A surface that mixes helix with strand poses an awkward chemical problem: a binder must pair with exposed backbone groups, accommodate charges and cover nonpolar side chains, all in one geometry. The target here, an HTH arsR-type domain-containing protein from Anaerolineaceae, presented such a surface to a nanobody. All structures and outcomes described were computed, and none was measured at the bench.

The target sequence was: MPENDLKPVFDVNDLQTMKVLVSRLRLKVLRVLIDQPSTIREVARELNIPPNRLYYHFSLLEQCGAIRVVETRLIAGILENRYRAVARKYQVKPDLLEEELGENTPVAKQSSLPSVEQEKSL

The starting nanobody was: QVQLVESGGGLVQAGGSLRLSCAASGFTLSNYSVRWYRQAPGKEREWVAAISAIGGHTYYADSVKGRFTISRDNAKNTVYLQMNSLKPEDTAVYYCNVKVPRPGYPPDTYWGQGTQVTVSA

Co-folded model of the target and the binder:
């Protein structure tokens, strides 16, 4: 069933996405999420690391669209997301570097993940 | 002040359409993935749709695939949820959600106040 929901390939079309995926830890997270839908705590257990080390990495993977939420549960008043990889393979488009060096304008984001100065009051 | 404000809810007959908006102030929404959730009376809040910050990838819960479309307009700092072919079971308060990553810490999580969608038979 999970395999039927995965597309065969996620094409990496921009350098910002490539930077997210060129990380040993984020690739380990992806490998777990290719195998099965998992919460951050479940992946942390699988990888034998504290969950706090994974929050930022899940955020980055989600920001580039490499993973998605597939289920949500309410645990002790807090929503807990279950994630899944979106594809079986993640591959770099063959001419990505040529596009990034100015032949085209495929890079939509020059940026970045700047921290936004924010208050928690809403 | 950082805020998310949903709008566009209302009463509509089954088969109808509504377009929800999630407008952000105090931060640049295009830097972040945006999610829509909904909560029907007596039920837990459930994820509905998401749009990524990079690449514009969109994802949907099975219950809404083919009927709902998430999009963003970065010039207006706004994300939309176009809801077509509405059914009574789509009746809920709809919320948008953004998580702002913080290296080494849990992300800051922001919710809007919600907008009511009511679909009559």
């Amino acid at each position: 069933m999970p395999e039927n929901d995965l597309k065969p390939v996620f094409d990496v079309n921009d350098l910002q996405t490539m930077k997210v995926l060129v990380s040993r830890l984020r690739l380990k997270v992806l490998r777990v999420l290719i195998d099965q839908p998992s919460t951050i705590r479940e992946v942390a257990r699988e990888l034998n690391i504290p969950p706090n080390r994974l929050y930022y990495h899940f955020s980055l993977l989600e920001q580039c669209g490499a993973i998605r939420v597939v289920e949500t549960r309410l645990i002790a008043g807090i929503l807990e997301n279950r994630y899944r990889a979106v594809a079986r393979k993640y591959q770099v488009k063959p001419d990505l570097l040529e596009e990034e060096l100015g032949e085209n304008t495929p890079v939509a984001k020059q940026s970045s993940l700047p921290s936004v100065e924010q208050e928690k009051s809403l | 002040q950082v805020q998310l404000v949903e709008s566009g809810g209302g009463l509509v007959q089954a088969g109808g359409s509504l377009r929800l908006s999630c407008a952000a102030s105090g931060f640049t929404l295009s830097n972040y993935s945006v999610r829509w959730y909904r909560q029907a009376p007596g039920k837990e809040r459930e994820w509905v749709a998401a749009i990524s910050a990079i690449g514009g990838h969109t994802y949907y819960a099975d219950s809404v695939k083919g009927r709902f479309t998430i999009s963003r307009d970065n010039a207006k700092n706004t994300v939309y949820l176009q809801m077509n072919s509405l059914k009574p079971e789509d009746t809920a308060v709809y919320y948008c959600n953004v998580k702002v990553p913080r290296p080494g810490y849990p992300p800051d999580t922001y919710w809007g106040q919600g907008t009511q969608v009511t679909v009559s038979a």

Numbering ran sequentially along each chain, not by an antibody scheme. At the start, the nanobody's CDR2 lay against a helix end at target Q63, C64 and G65, while CDR1 engaged target E62. CDR3 prolines rested on target Y55 and Y56, and the framework covered the target's strands. A script chose the mutations, applying each step to the current lead, meaning the best design so far.

Step 1 changed I to L at position 54 in CDR2. The isoleucine lay against target Q16, Q63 and C64 and shared a backbone-to-backbone hydrogen bond with Q63. The variant ranked worse and was dropped. Leucine kept those contacts, although framework E44 lost its hydrogen bond to the backbone of target L74. Moving the side chain's branch point may have altered how the nanobody sat, but the local contacts did not explain the result.

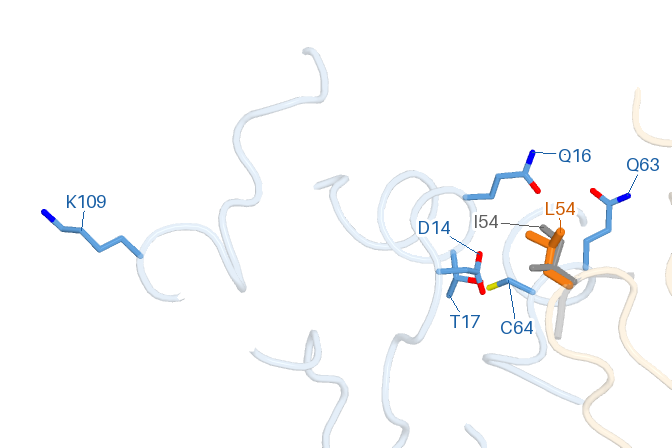
I to L at position 54 near target Q16, Q63 and C64, with the old side chain gray, the new one orange and target residues blue. Here and below, any dashes link polar atoms that lie close in one sampled model; a bond that most other predictions lack is treated as absent in the text.

Step 2 combined A to V at position 53 with Y to G at position 110. Binder A53 touched target Q63 and hydrogen-bonded to it backbone to backbone, while Y110 in CDR3 had no consistent target contact. Predicted affinity decreased sharply, and the variant could not be placed reliably on the target. Valine may have crowded the backbone pairing, or glycine may have loosened CDR3.

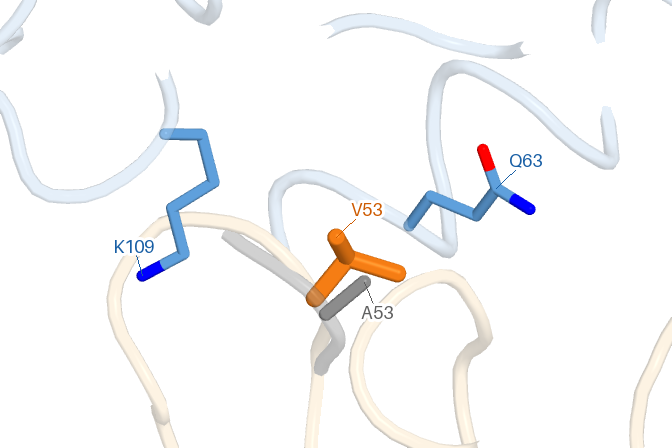
A to V at position 53, overlaid on the earlier design's pose beside target Q63 and K109.

Step 3 made two CDR3 mutations, P to E at position 103 and Y to R at position 105. The proline rested on target Y56, and the tyrosine only grazed target Y55. The pair was computed to be favorable and entered the current lead. Each new residue kept its predecessor's contact, while binder E44 lost its bond to target L74, so the contacts offered no clear reason for the gain. That loss also occurred in step 1, making it a poor guide to the outcome.

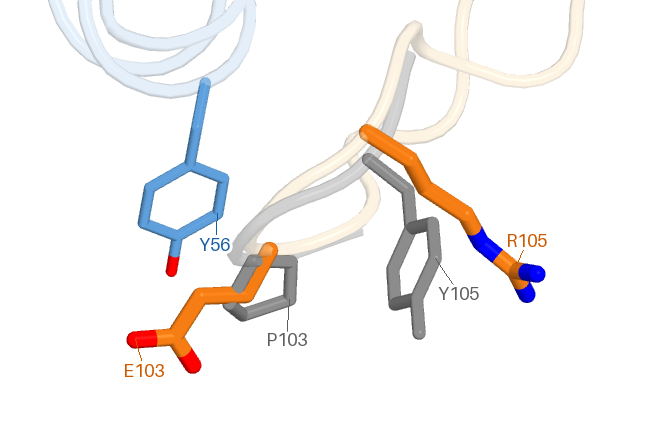
P to E at position 103 and Y to R at position 105, with target Y56.

In step 4, the mutation was Y to K at position 59. This CDR2 tyrosine hydrogen-bonded to the backbone of target G65 and lay across target G65, R68 and V86. The modelled interface deteriorated badly, leaving no dependable pose. Lysine probably could not replace the broad ring and its hydroxyl, and it would have brought a positive charge near target R68.

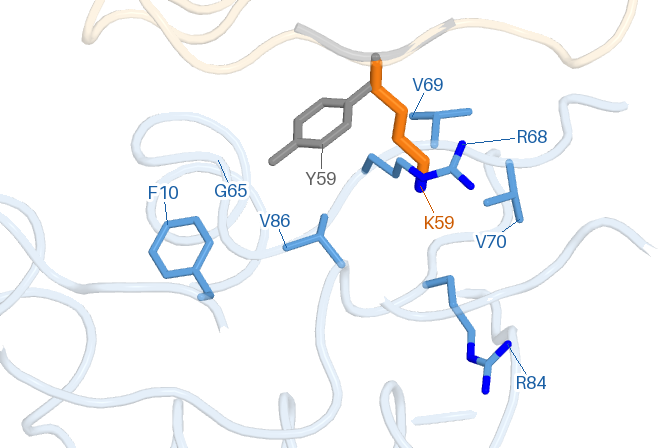
Y to K at position 59, superimposed on the earlier design's pose near target G65, R68 and V86.

Step 5 paired S to L at position 52 with R to V at position 105. The CDR2 serine sat at the edge of contact with target E62 through G65, and the arginine brushed target Y55. This design ranked far worse, and its placement was uncertain. A small residue with little contact can still occupy a tight space, so leucine may have been too bulky, though the valine could also have contributed.

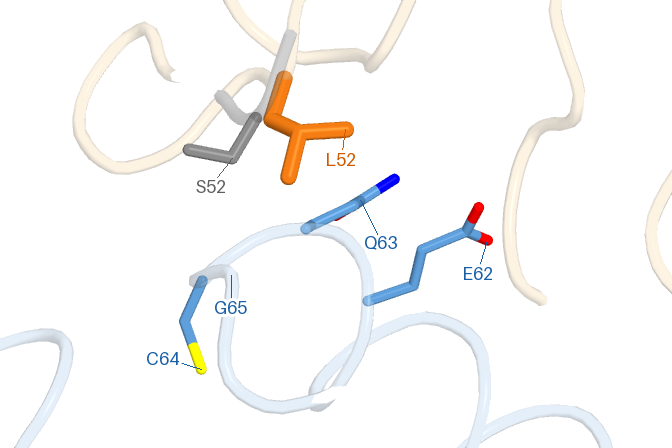
S to L at position 52 beside target E62, Q63, C64 and G65.

Step 6 changed H to L at position 57, where the CDR2 histidine leaned on target F10 and G65. The mutation was computed to be strongly unfavorable, and no trustworthy complex emerged. Leucine might seem a natural partner for phenylalanine, but the result suggested that histidine's flat shape or polarity mattered more than added hydrophobicity.

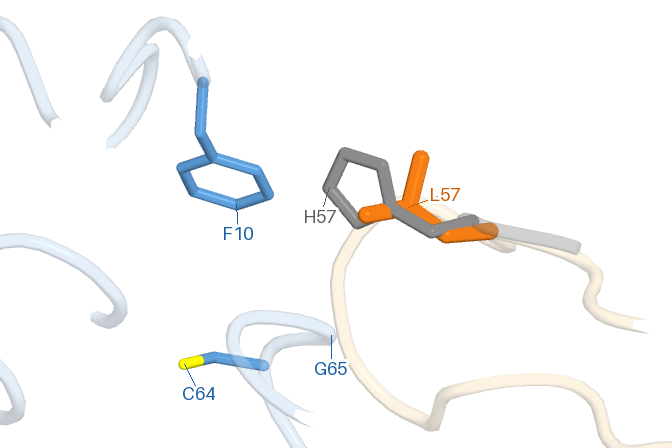
H to L at position 57 with target F10, C64 and G65.

Step 7 introduced R to K at position 35 and S to R at position 52. Binder R35 in CDR1 formed a salt bridge with target E62, and binder S52 skirted the helix end. There was a large decrease in predicted affinity, with no well-defined binding arrangement. Lysine kept the charge but lacked arginine's reach and forked hydrogen-bonding group, while arginine at position 52 may have had no room. Either could have been responsible.

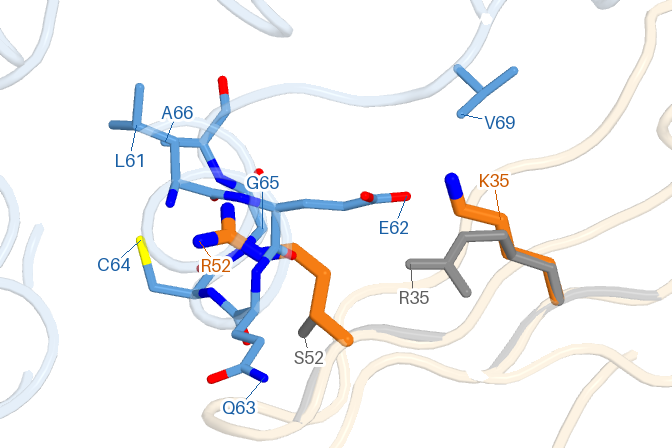
R to K at position 35 and S to R at position 52, laid onto the earlier design's pose near target E62 through G65.

Step 8 joined Y to K at position 32 with I to L at position 54. The CDR1 tyrosine made only glancing contact with target Q63. In the current lead, the isoleucine touched target Q16 and C64 and retained its backbone bond to Q63. The variant ranked much worse and could not be positioned with confidence. Leucine had already been unfavorable alone, and losing an aromatic residue that perhaps supported the loops may have added to the cost.

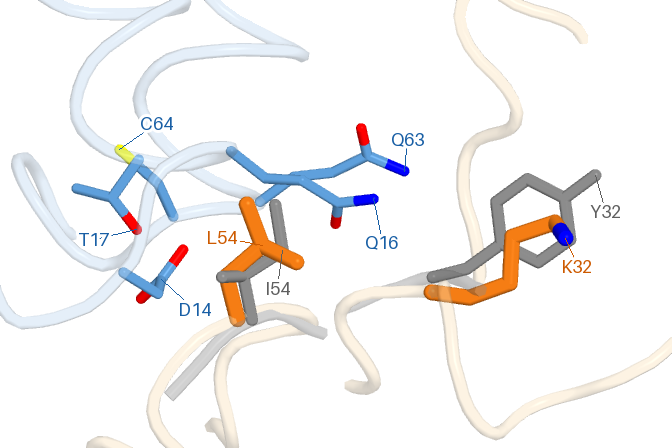
Y to K at position 32 and I to L at position 54, with target Q16, Q63 and C64.

Step 9 tested N to T at position 31 together with S to G at position 52. The asparagine just reached target Q63, and the serine lightly touched target E62 through G65. The modelled interface deteriorated severely, and no reliable pose remained. Crowding could not explain a problem with glycine, which may instead have made CDR2 too flexible. However, these serine replacements all came with a second mutation, so none established that S52 was essential.

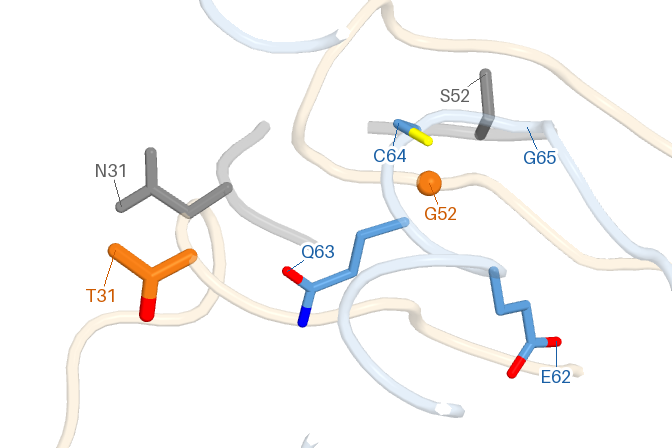
N to T at position 31 and S to G at position 52, near target E62 through G65.

Step 10 brought I to M at position 54 and P to M at position 106. The isoleucine still contacted target Q16, C64 and the Q63 backbone, while the CDR3 proline sat against target Y55. Predicted affinity increased, and both methionines were carried forward. Binder M54 kept the backbone bond and lay against target Q16, Q63, C64 and now V20, while binder M106 stayed on target Y55. In the framework, E44 regained its bond to target L74, and R45 met target L79. Methionine's flexibility may have improved the fit at either position, but this step could not apportion the credit.

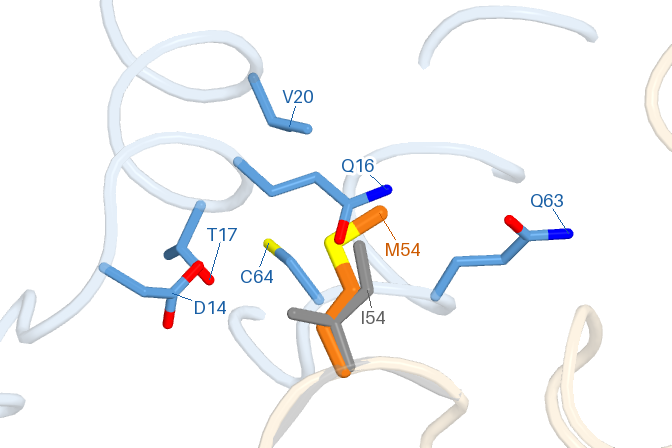
I to M at position 54 among target Q16, V20, Q63 and C64.

In step 11, R to L at position 35 accompanied Y to R at position 59. The arginine paired with target E62, and the tyrosine engaged target G65, R68 and V86. The combination was computed to be highly unfavorable, with no credible placement on the target. Leucine could not form the salt bridge, and position 59 again received a positive charge near target R68. Both were plausible causes, the latter consistent with step 4.

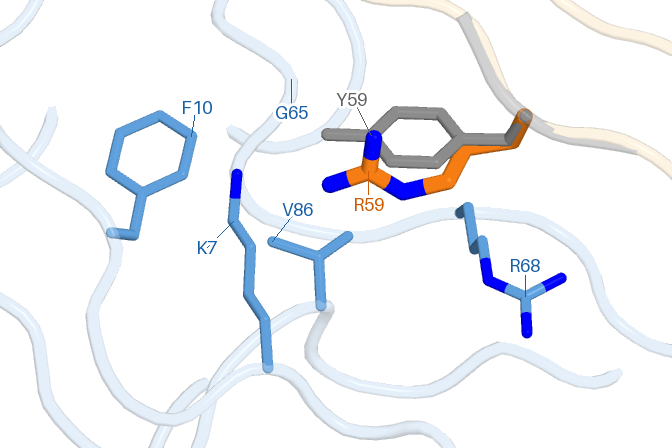
Y to R at position 59, overlaid on the earlier design's pose with target F10, G65, R68 and V86.

Step 12 changed K to I at position 99 in CDR3, where lysine only skimmed target N81 and Y83. The design ranked far better and became the current lead. Isoleucine settled against target S59, and its backbone hydrogen-bonded to target Q63. Binder S33 gained packing against target Q63 and binder R35 gained a hydrogen bond to target Y83, although binder R45 left target L79. A likely explanation was that a poorly paired charge, costly to remove from water, had given way to a nonpolar side chain that let its neighbors fit more closely.

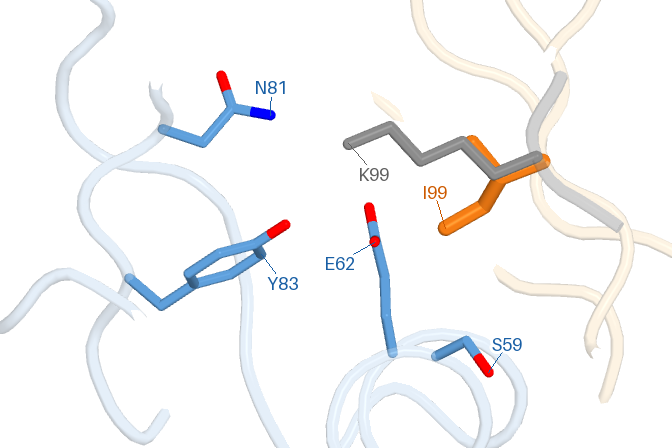
K to I at position 99 with target S59, E62, N81 and Y83.

Step 13 combined A to L at position 53 with P to H at position 101. The alanine held its backbone pairing with target Q63, and the proline nestled among target Y56, S59, L60 and Q63. Predicted affinity fell steeply, and the binding geometry became uncertain. Both mutations enlarged residues lying directly against the helix, so crowding was a reasonable inference. Losing proline's rigidity may also have mattered.

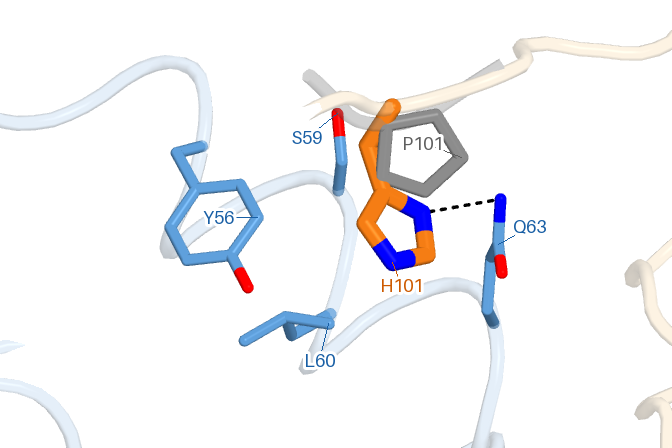
P to H at position 101 beside target Y56, S59, L60 and Q63.

Step 14 applied S to I at position 33 and P to L at position 107. The serine hydrogen-bonded to the backbone of target E62, touched target Q63 and bonded to it through its own backbone. The proline rested on target Y55. The modelled interface deteriorated greatly, and the nanobody shifted. Binder I33 touched target E62 and Q63 but lost the bond to E62, while binder L107 spread over target Y55, Y56 and S59. Binder R35 lost its bond to target Y83, and binder P101 and M106 parted from target S59 and Y55, respectively. The larger side chains seemed to gain their contacts at their neighbors' expense.

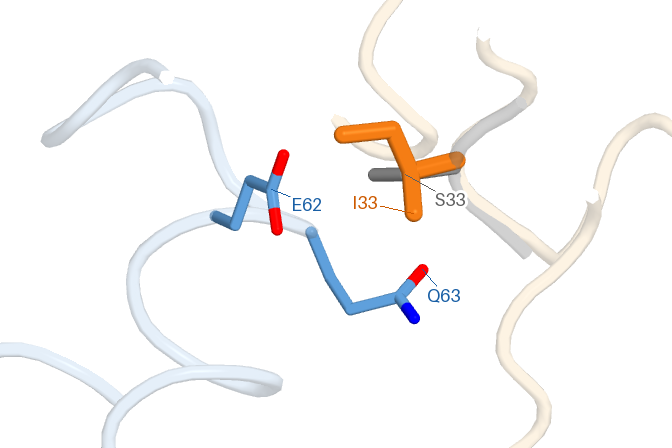
S to I at position 33 with target E62 and Q63.

Step 15 changed M to I at position 54, restoring the original residue. The methionine contacted target Q16, V20, Q63 and C64. Predicted affinity was essentially unchanged, and the current lead kept methionine. Isoleucine preserved the backbone bond and all the packing except that with target V20. Reaching V20 therefore appeared to add little in this background, which hinted, without proving it, that binder M106 mattered more in step 10.

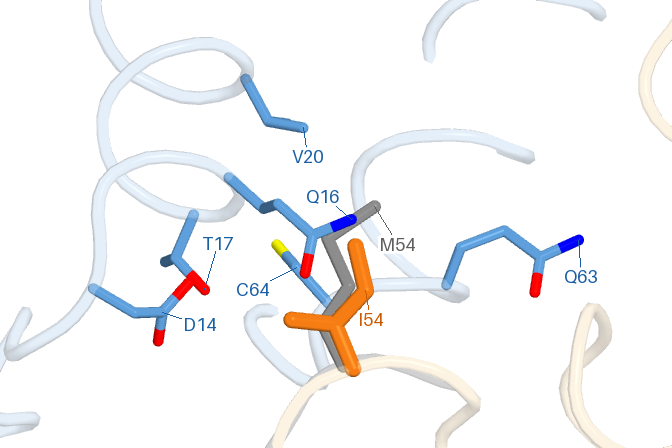
M to I at position 54 near target Q16, V20, Q63 and C64.

The best design overall came from step 12 and ranked far better than the start, with a confidently predicted interface. It carried I to M at position 54, K to I at position 99, P to E at position 103, Y to R at position 105 and P to M at position 106.

Its sequence was: QVQLVESGGGLVQAGGSLRLSCAASGFTLSNYSVRWYRQAPGKEREWVAAISAMGGHTYYADSVKGRFTISRDNAKNTVYLQMNSLKPEDTAVYYCNVIVPREGRMPDTYWGQGTQVTVSA

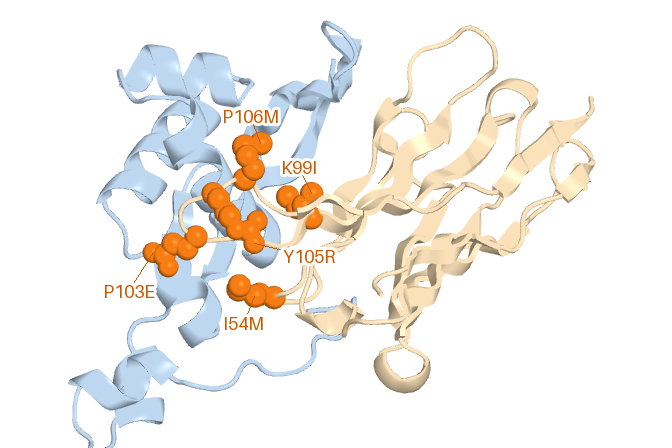
The whole final complex, with the target pale blue, the binder pale orange and the side chains that differ from the start as orange spheres.

Taken together, the predictions favored a close fit around target E62 through G65. On the binder, that meant histidine at position 57 against target F10, tyrosine at 59 across target G65, R68 and V86, and methionine or isoleucine at 54. The clearest gain came from nonpolar isoleucine in place of lysine at 99. Evidence from paired mutations, which was less direct, supported arginine at 35 for target E62, small residues at 33, 52 and 53, and prolines at 101 and 107 against the helix. Framework Y37, E44, W47 and W111 covered the target's strands but were never varied. The predictions argued against leucine at binder positions 54 and 57, positive charge at 59, and extra bulk wherever a small binder residue already lay close to the target's helix end.